# Mutating a minibinder against ParA

The target is the chromosome partitioning protein ParA from Vibrionaceae.

Target sequence: MFIGYKSSKSKKILIMNSKGGAGKSSLTMAMARLFSSKNIKTELIDLDPQNTSYFWGGNNKEIRTQTFLTSSRVPFSLALKLELDTELTIIDTPSNFNKFELDKYLSLADKIILPLQASPIDLHSILGFIKNLIASPVYKKRNIPVCFVITRYKGRVGDLELMHRVLNKLKYPIIGVMSESDAYQSLFIDEDVKVFQYLDKNLWVEIERWINI

Starting binder sequence: SEEELLEQLEESLDRVQELAEEEADNPEGDDEDDTLIDAFDRLLRLMRRYYRGRRGGDDDDDDFFDDDDDDDDDD

Predicted structure:
């Protein structure tokens, strides 16, 4: 029934950012709901100390959810077990981590998605993250695909345009925007997935294509 | 001025893009990692100065950015 993390054939998607922020947990939970609603066997690993997605997943019977203490001396890949038939594993990472911890998280991933607010603080933090990423031997060896999703707009006019220019110049695609909308509450509370049919439809199509499951 | 900072940002982005393309063409060249990292550090400093002029609340404004660069990191 269970298999070691490294032996699992599931596609492993890492959700990261370099600064604490709303949007990482929301994106994680929405993605888990989306793929589960398509009958893709999905598991969630919550490494974030606030455990938001873990507590949400504990109330959701369709999506197996685990947490893991980042202070554990056992490597993540040795301690984590997945169900044998799991097709997609979503890993929700801590918002703050150093370069050594970055390499540990990179070792878990097939692909990386970063939620990003259109704000000066988030753009600066993401550029700092990209600097650490390109300096990482693990990243360079594995050539892990990375994309961005805009989750909130809090900046002045033009901050989103600057963000697009910077990230496009660095060849890190922004694949869509997740609206800040109360309509997503149905995904988090009552398992109603109709929101994917009318809100941010292009984003969800691009996420499916990006993950390529 | 804001226009001068934006122009410097564009030049810094072009430099980072050029170096990143050179790294992709020669992934075994470790010496270019240091040059790319230095270019990224300049980009980050320019971004901080740009946003300091715009005052984004709890951003980097209180760091006295005139000489705030990589030399004061704690690693």
């Amino acid at each position: 029934m269970f298999i070691g993390y490294k032996s699992s054939k599931s596609k492993k998607i890492l959700i990261m950012n370099s600064k604490g922020g709303a949007g990482k947990s929301s994106l994680t939970m929405a993605m888990a709901r989306l793929f589960s609603s398509k009958n893709i066997k999905t598991e969630l690993i919550d490494l974030d100390p606030q455990n938001t997605s873990y507590f949400w997943g504990g109330n959701n019977k369709e999506i197996r959810t685990q947490t893991f203490l980042t202070s554990s001396r056992v490597p993540f890949s040795l301690a984590l077990k997945l169900e044998l038939d799991t097709e997609l594993t979503i890993i929700d990472t801590p918002s703050n981590f150093n370069k050594f911890e970055l390499d540990k998280y990179l070792s878990l991933a097939d692909k990386i998605i970063l939620p990003l607010q259109a704000s000066p603080i988030d753009l600066h933090s993401i550029l700092g993250f990209i600097k650490n990423l390109i300096a990482s031997p693990v990243y360079k060896k594995r050539n892990i695909p990375v994309c961005f999703v805009i989750t909130r707009y809090k900046g002045r006019v033009g901050d989103l345009e600057l963000m697009h220019r910077v990230l496009n110049k660095l060849k890190y695609p922004i694949i869509g925007v997740m609206s800040e909308s109360d309509a997503y509450q149905s995904l988090f509370i009552d398992e109603d997935v109709k929101v994917f049919q009318y809100l941010d439809k292009n984003l969800w199509v691009e996420i499916e294509r990006w993950i390529n499951i | 001025s804001e226009e001068e900072l934006l122009e410097q940002l564009e030049e810094s982005l072009d430099r980072v893009q050029e170096l990143a393309e050179e790294e992709a063409d020669n992934p075994e060249g470790d010496d270019e990692d240091d040059t790319l990292i230095d270019a990224f550090d300049r980009l980050l400093r320019l971004m901080r100065r740009y946003y300091r002029g715009r005052r984004g609340g709890d951003d980097d404004d209180d760091d006295f950015f005139d000489d705030d660069d990589d030399d004061d990191d704690d690693d």

All structures and binding changes here come from computational predictions, not measurements.

## 1. A20K + D33Q + F64Y

In the starting binder, D33 forms a salt bridge with target K140, while A20 and F64 make no lasting contact. With these mutations, the variant is predicted to outperform the start, and it becomes the current lead.

The binder shifts position. K20 hydrogen-bonds to the backbone of target L170, Q33 grazes target I134, A135 and K140, and Y64 stays free. The new hydrogen bond may outweigh the lost salt bridge, though no mutation is tested alone.

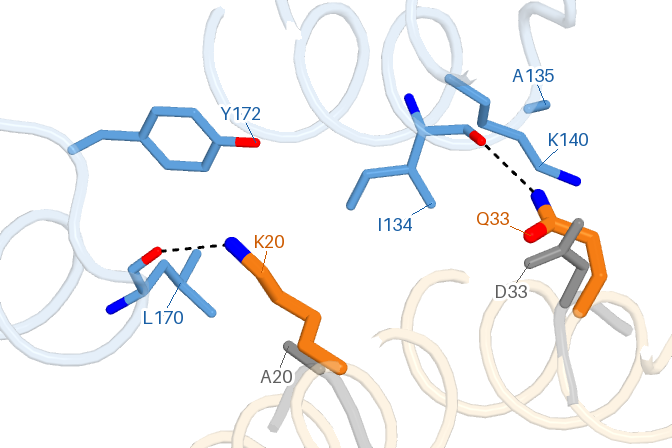
D33Q and A20K, with old side chains gray, new ones orange, and target I134, A135, K140, L170 and Y172 blue. In every panel, a dashed line is a polar contact in that particular model; the discussion ignores those that don't recur across predictions.

## 2. D14N + K20N + L36Y

Binder D14 pairs with target K169, K20 bonds to the backbone of target L170, and L36 rests against target I134. When modeled, the combination appears to impair binding, so the lead stands.

The variant cannot be placed reliably on ParA. Plausibly, asparagine lacks the charge for position 14 and the reach for position 20, or tyrosine crowds position 36.

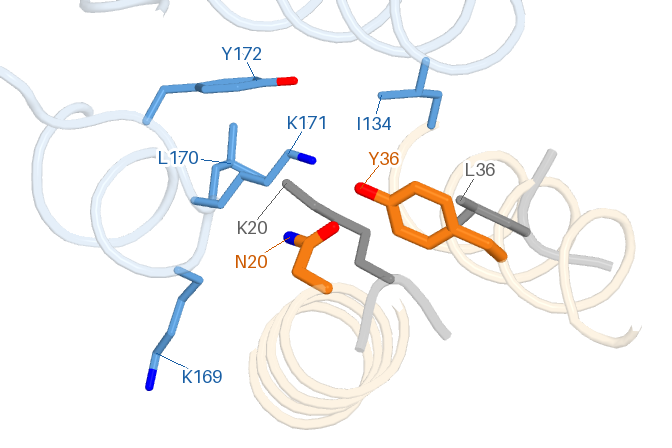
K20N and L36Y near target I134, K169, L170, K171 and Y172.

## 3. Q17E + L36F + L44W

Binder Q17 brushes target K169 and K171, and L36 meets target I134. Binder L44 lies against target H124, L127 and G128, with a backbone hydrogen bond to the histidine. Compared with the current lead, this variant is predicted to reduce affinity sharply and is dropped.

No dependable binding arrangement emerges. Rigid aromatic rings may fit poorly where the leucines sat.

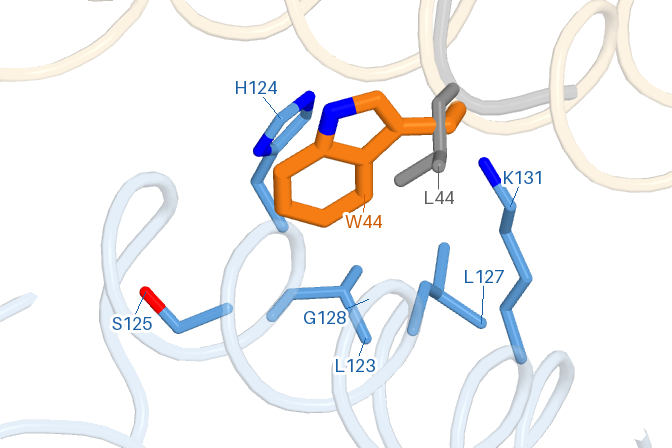
L44W overlaid on the lead's pose, near target H124, L127, G128 and K131.

## 4. Y51F + D60E

Y51, on the binder's second helix, touches target P120, while the binder's loop residue D60 has no regular partner. If the binder takes both mutations, its complex is expected to form much less readily, so neither is kept.

The binder's placement becomes uncertain. Both changes are chemically conservative, and the contacts do not explain so large a loss.

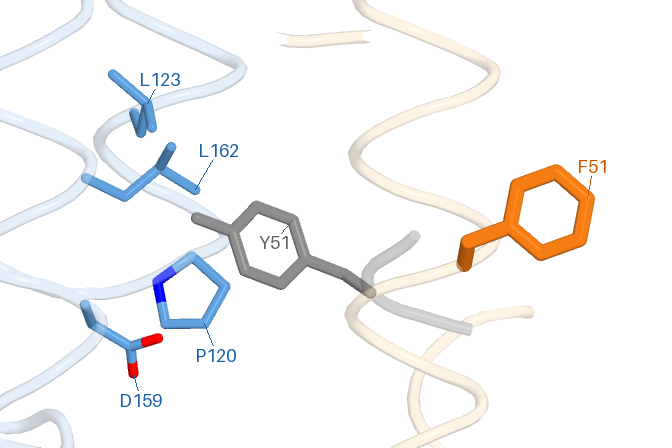
Y51F overlaid on the lead's pose, near target P120, L123, D159 and L162.

## 5. D14S + F40Q

Binder D14 pairs with target K169, and F40 nestles among target L127, I130, K131 and I134. If these mutations go ahead, the current lead is predicted to remain by far the better binder.

The model finds no convincing placement. Polar glutamine probably suits this largely hydrophobic patch poorly, although losing the salt bridge could also matter.

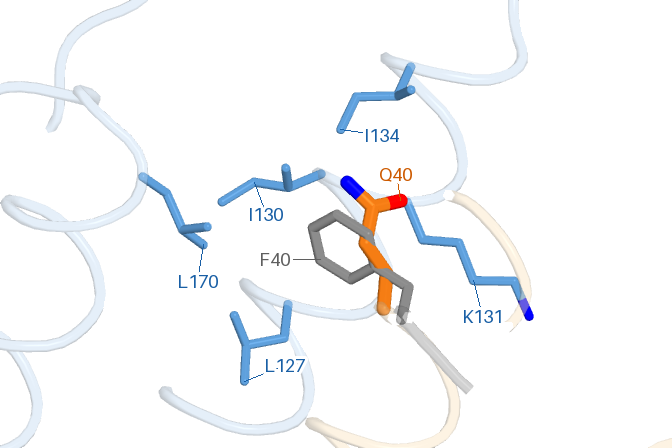
F40Q overlaid on the lead's pose, among target L127, I130, K131, I134 and L170.

## 6. E21Y + D62H + Y64F

None of these binder residues, E21 in the first helix or D62 and Y64 in a loop, consistently touches ParA. In the model, the set appears to impair binding, and it is discarded.

F64 now lies against target P120 and I121, while Y21 and H62 stay unengaged. The contacts leave the loss unexplained: added packing does not guarantee improvement.

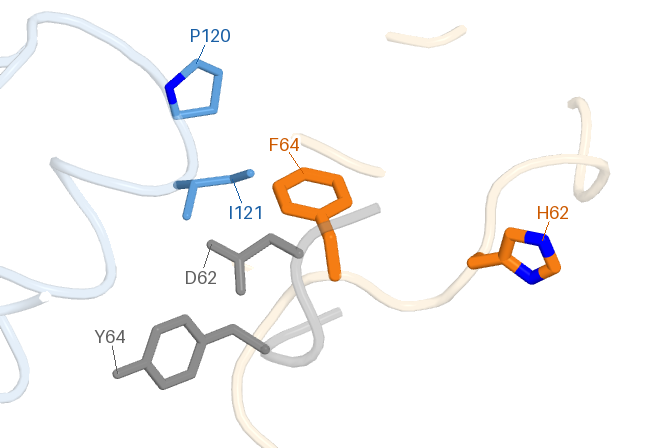
Y64F and D62H with target P120 and I121, the old binder overlaid on the new pose.

## 7. E21D

This mutation shortens binder E21, which has no stable partner, and keeps its charge. It is predicted to preserve affinity at about the current lead's level, and is not adopted.

D21 gains a salt bridge with target K171. Such pairs may bring little net benefit because both charges give up favorable interactions with water.

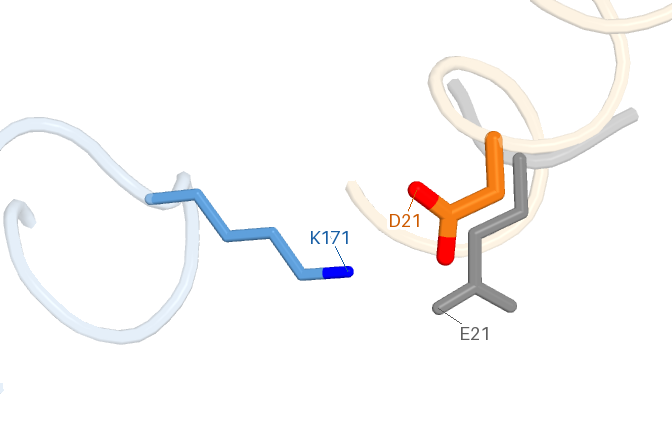
E21D beside target K171.

## 8. E10M + M47L

Binder E10 forms a salt bridge with target R165, and M47 contacts target L123 and L127. With both mutations, the complex is predicted to form much more readily, making this the current lead.

The pose shifts. M10 lies along target R165 and K169, and L47 meets target L123 and H124. Binder Q17 gains target L170, while L44 loses target G128. Arginine and lysine have hydrocarbon stems that may suit methionine, and leucine may seat the second helix better, but the two effects cannot be separated.

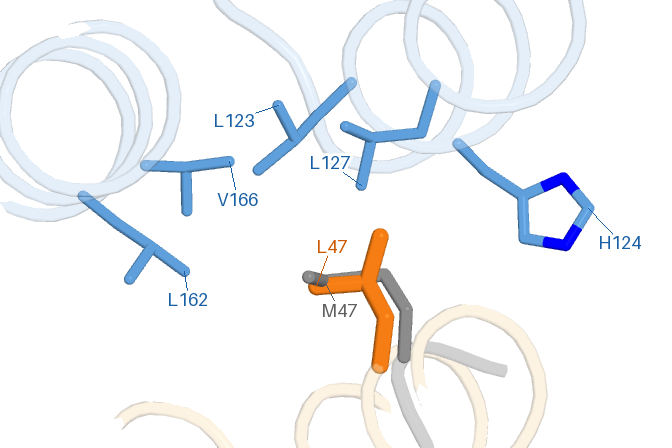
M47L among target L123, H124, L127, L162 and V166.

## 9. E23F + I37N + L44R

Binder E23 pairs with target K140, I37 leans on target K131, and L44 touches target H124 and L127. If these mutations go ahead, the current lead is predicted to be outperformed, so all three are carried forward.

R44 hydrogen-bonds to the side chain and backbone of target H124 and lies along L127 and G128, though close to the target's positive K131. N37 retains the contact with K131, and F23 has no steady partner.

Elsewhere, binder L9, K20 and P27 gain target L162, I134 and K140, respectively, while binder M10, L36 and F40 lose target K169, I134 and L127. Arginine's flexible stem and polar tip may help, but credit is uncertain amid so much rearrangement.

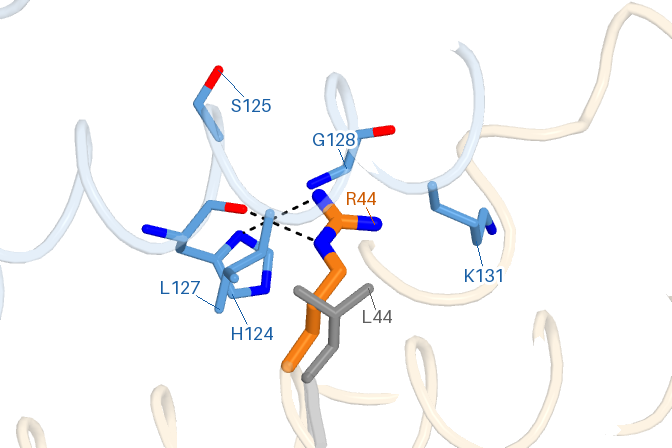
L44R near target H124, S125, L127, G128 and K131.

## 10. L6Y

L6, early in the binder's first helix, makes no lasting contact with ParA. The modeled tyrosine appears to leave binding about the same, so leucine stays.

Y6 hydrogen-bonds to target R165, and binder Q17 picks up target K169. A bond at the interface's edge may merely replace one with water.

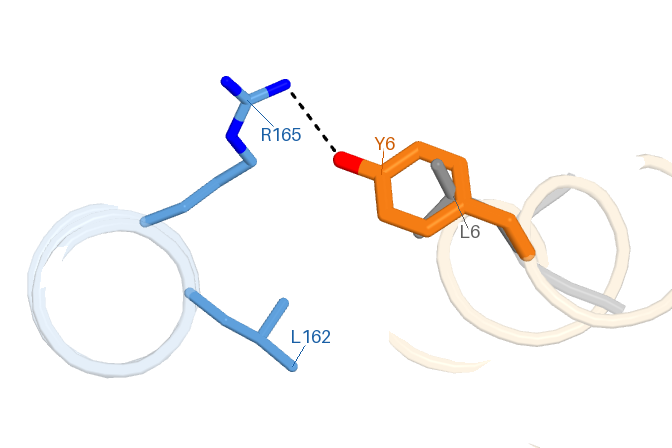
L6Y beside target L162 and R165.

## 11. D60E

The binder's loop residue D60 still has no regular target partner. Compared with the current lead, D60E is predicted to preserve affinity, and it is not kept.

E60 is equally unengaged. This points toward Y51F as the trouble in variant 4, although the lead has since changed.

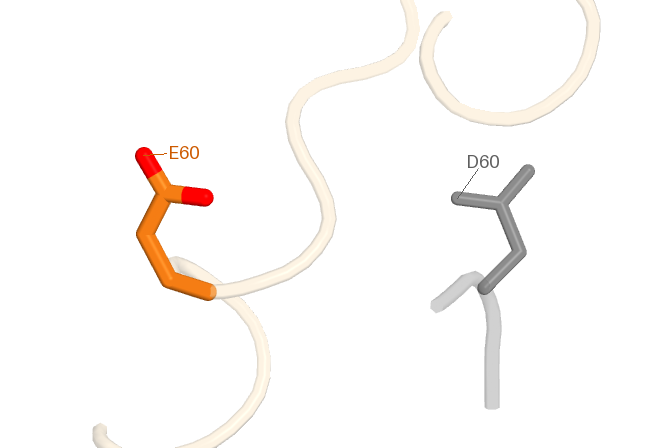
D60E with the old binder overlaid on the new pose and no target residue close enough to draw.

## 12. D14Q + F40E + D75N

Binder D14 pairs with target K169, F40 sits against target I130, K131 and I134, and the terminal D75 skims target K99. After these mutations, the complex is expected to form far less readily, and the lead is retained.

No trustworthy pose results. Burying a charge among isoleucines is probably costly, even with a lysine nearby. As in variant 5, however, D14 and F40 change together, so neither can be blamed alone.

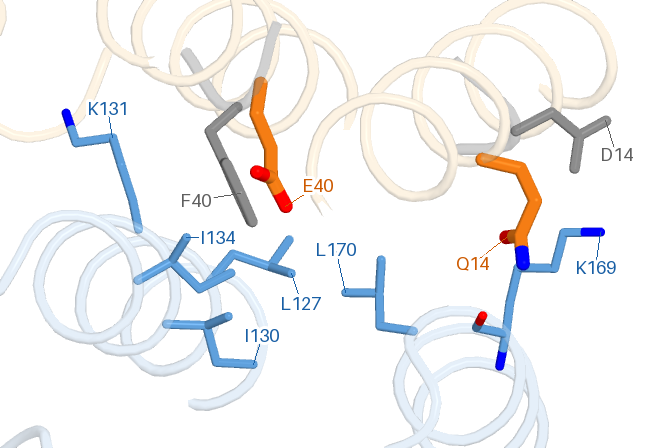
F40E and D14Q overlaid on the lead's pose, near target I130, K131, I134 and K169.

## 13. F23L

F23, in the binder's first helix, has no consistent contact with ParA. With leucine there, the variant is predicted to outperform the current lead, and it takes over.

L23 lightly touches target I134 and K140, and binder R44 no longer sits close to target K131. The smaller side chain may fit more comfortably and indirectly ease that charge repulsion.

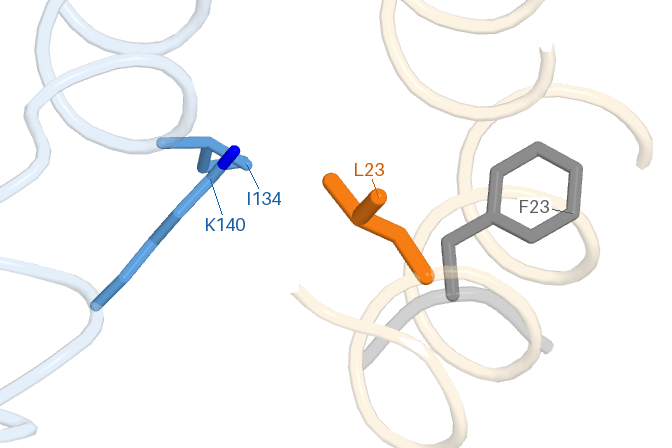
F23L beside target I134 and K140.

## 14. T35E + D38A + D68F

T35 and D38 in the binder's second helix and D68 in its third all lack stable target partners. Modeled together, the mutations appear to leave binding essentially unaffected, so the lead stands.

F68 reaches target I121 and H124, while E35 and A38 stay free. The cost of holding the acidic tail in place may offset the new packing.

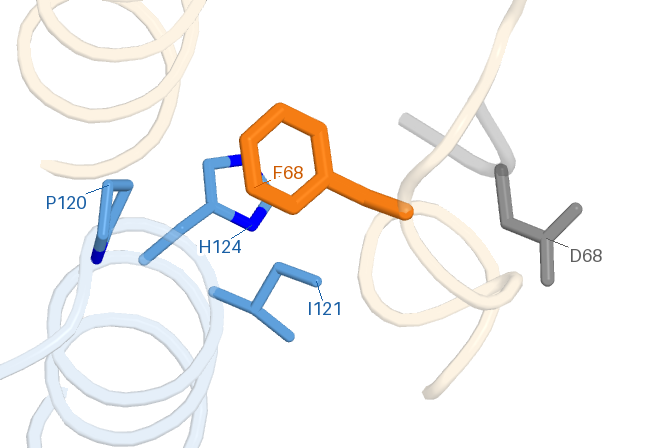
D68F near target P120, I121 and H124, the old binder overlaid on the new pose.

## 15. R44Y + Y51I + F65M

Binder R44 hydrogen-bonds to target H124 and contacts L127 and G128 beside it. Binder Y51 touches target P120 and L162 and bonds to D159, while binder F65 covers target P120 and H124. Relative to the current lead, the variant is predicted to reduce affinity and is set aside.

Y44 still contacts and hydrogen-bonds to target H124, but loses its backbone and the neighboring residues. I51 keeps only target P120, which M65 just grazes, and binder L9 loses target L162. This general thinning of contacts probably explains the decline.

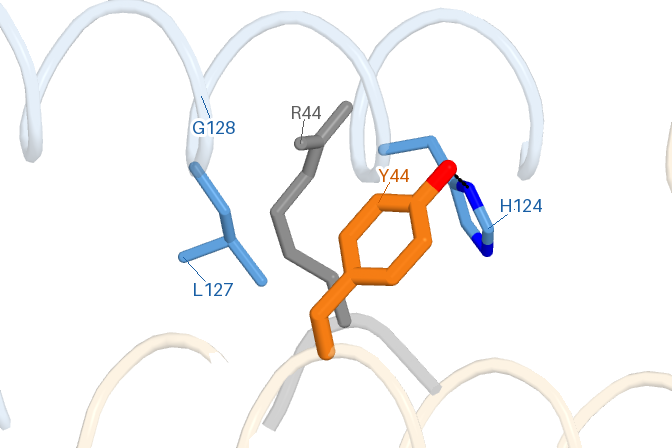
R44Y beside target H124, L127 and G128.

## 16. Y51T + D68F

Binder Y51 engages target P120, D159 and L162, whereas D68 has no lasting partner. With these mutations, the complex is predicted to form about as readily, and the lead is unchanged.

T51 retains only target P120, and F68 finds no steady contact this time. Binder L9 and R48 lose target L162 and H124, respectively. The tyrosine's ring and hydrogen bond thus seem dispensable here, which leaves variant 4 unexplained.

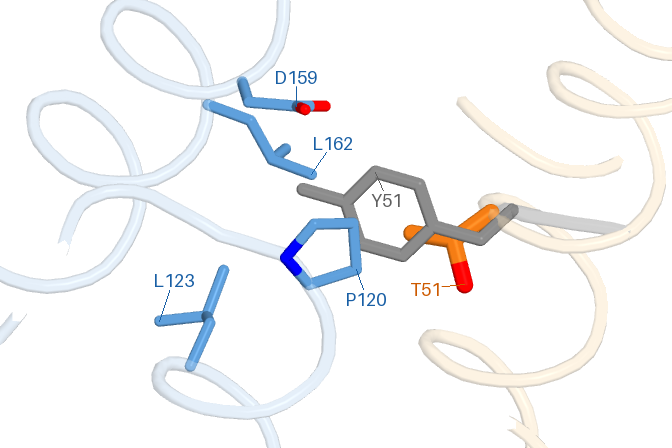
Y51T near target P120, L123, D159 and L162.

## The final design and what ParA favors

The best design is variant 13, predicted to bind far better than the start, with a confidently modeled interface. It carries E10M + A20K + E23L + D33Q + I37N + L44R + M47L + F64Y.

Final sequence: SEEELLEQLMESLDRVQELKEELADNPEGDDEQDTLNDAFDRLRRLLRRYYRGRRGGDDDDDDYFDDDDDDDDDD

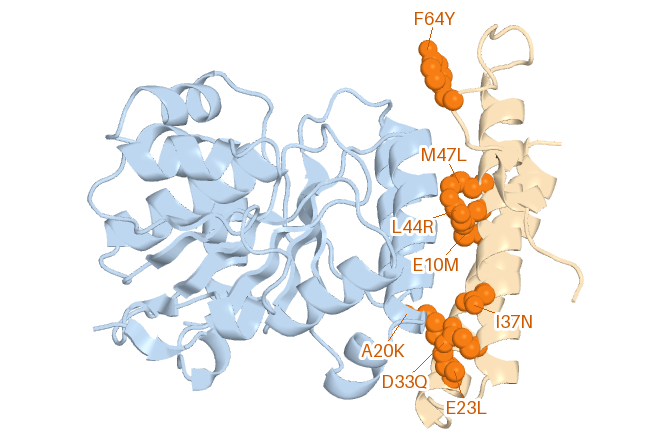
The final complex, with the target pale blue, the binder pale orange, and side chains that differ from the start as orange spheres.

The predictions favor two helices offering hydrophobic side chains bordered by polar ones. On the binder's first helix, nonpolar L9, M10, L13 and V16 cover the target from L162 to L170, and the long K20 reaches the backbone of target L170. On the second, aromatic F40 fills the patch around target I130 and I134, aliphatic L43 and L47 meet target L127 and L123, and flexible R44 donates hydrogen bonds to target H124. Binder D14, D41 and R54 complement the charges of target K169, K131 and D159.

The predictions disfavor polar replacements for F40 combined with loss of the D14 charge, and aromatic rings at binder positions 36 and 44, though all this evidence comes from grouped mutations. Position 23 favors leucine over phenylalanine, while position 51 gives mixed results and calls for caution. Extra polar contacts at the rim and added aromatic contacts from the tail bring no predicted gain in these variants.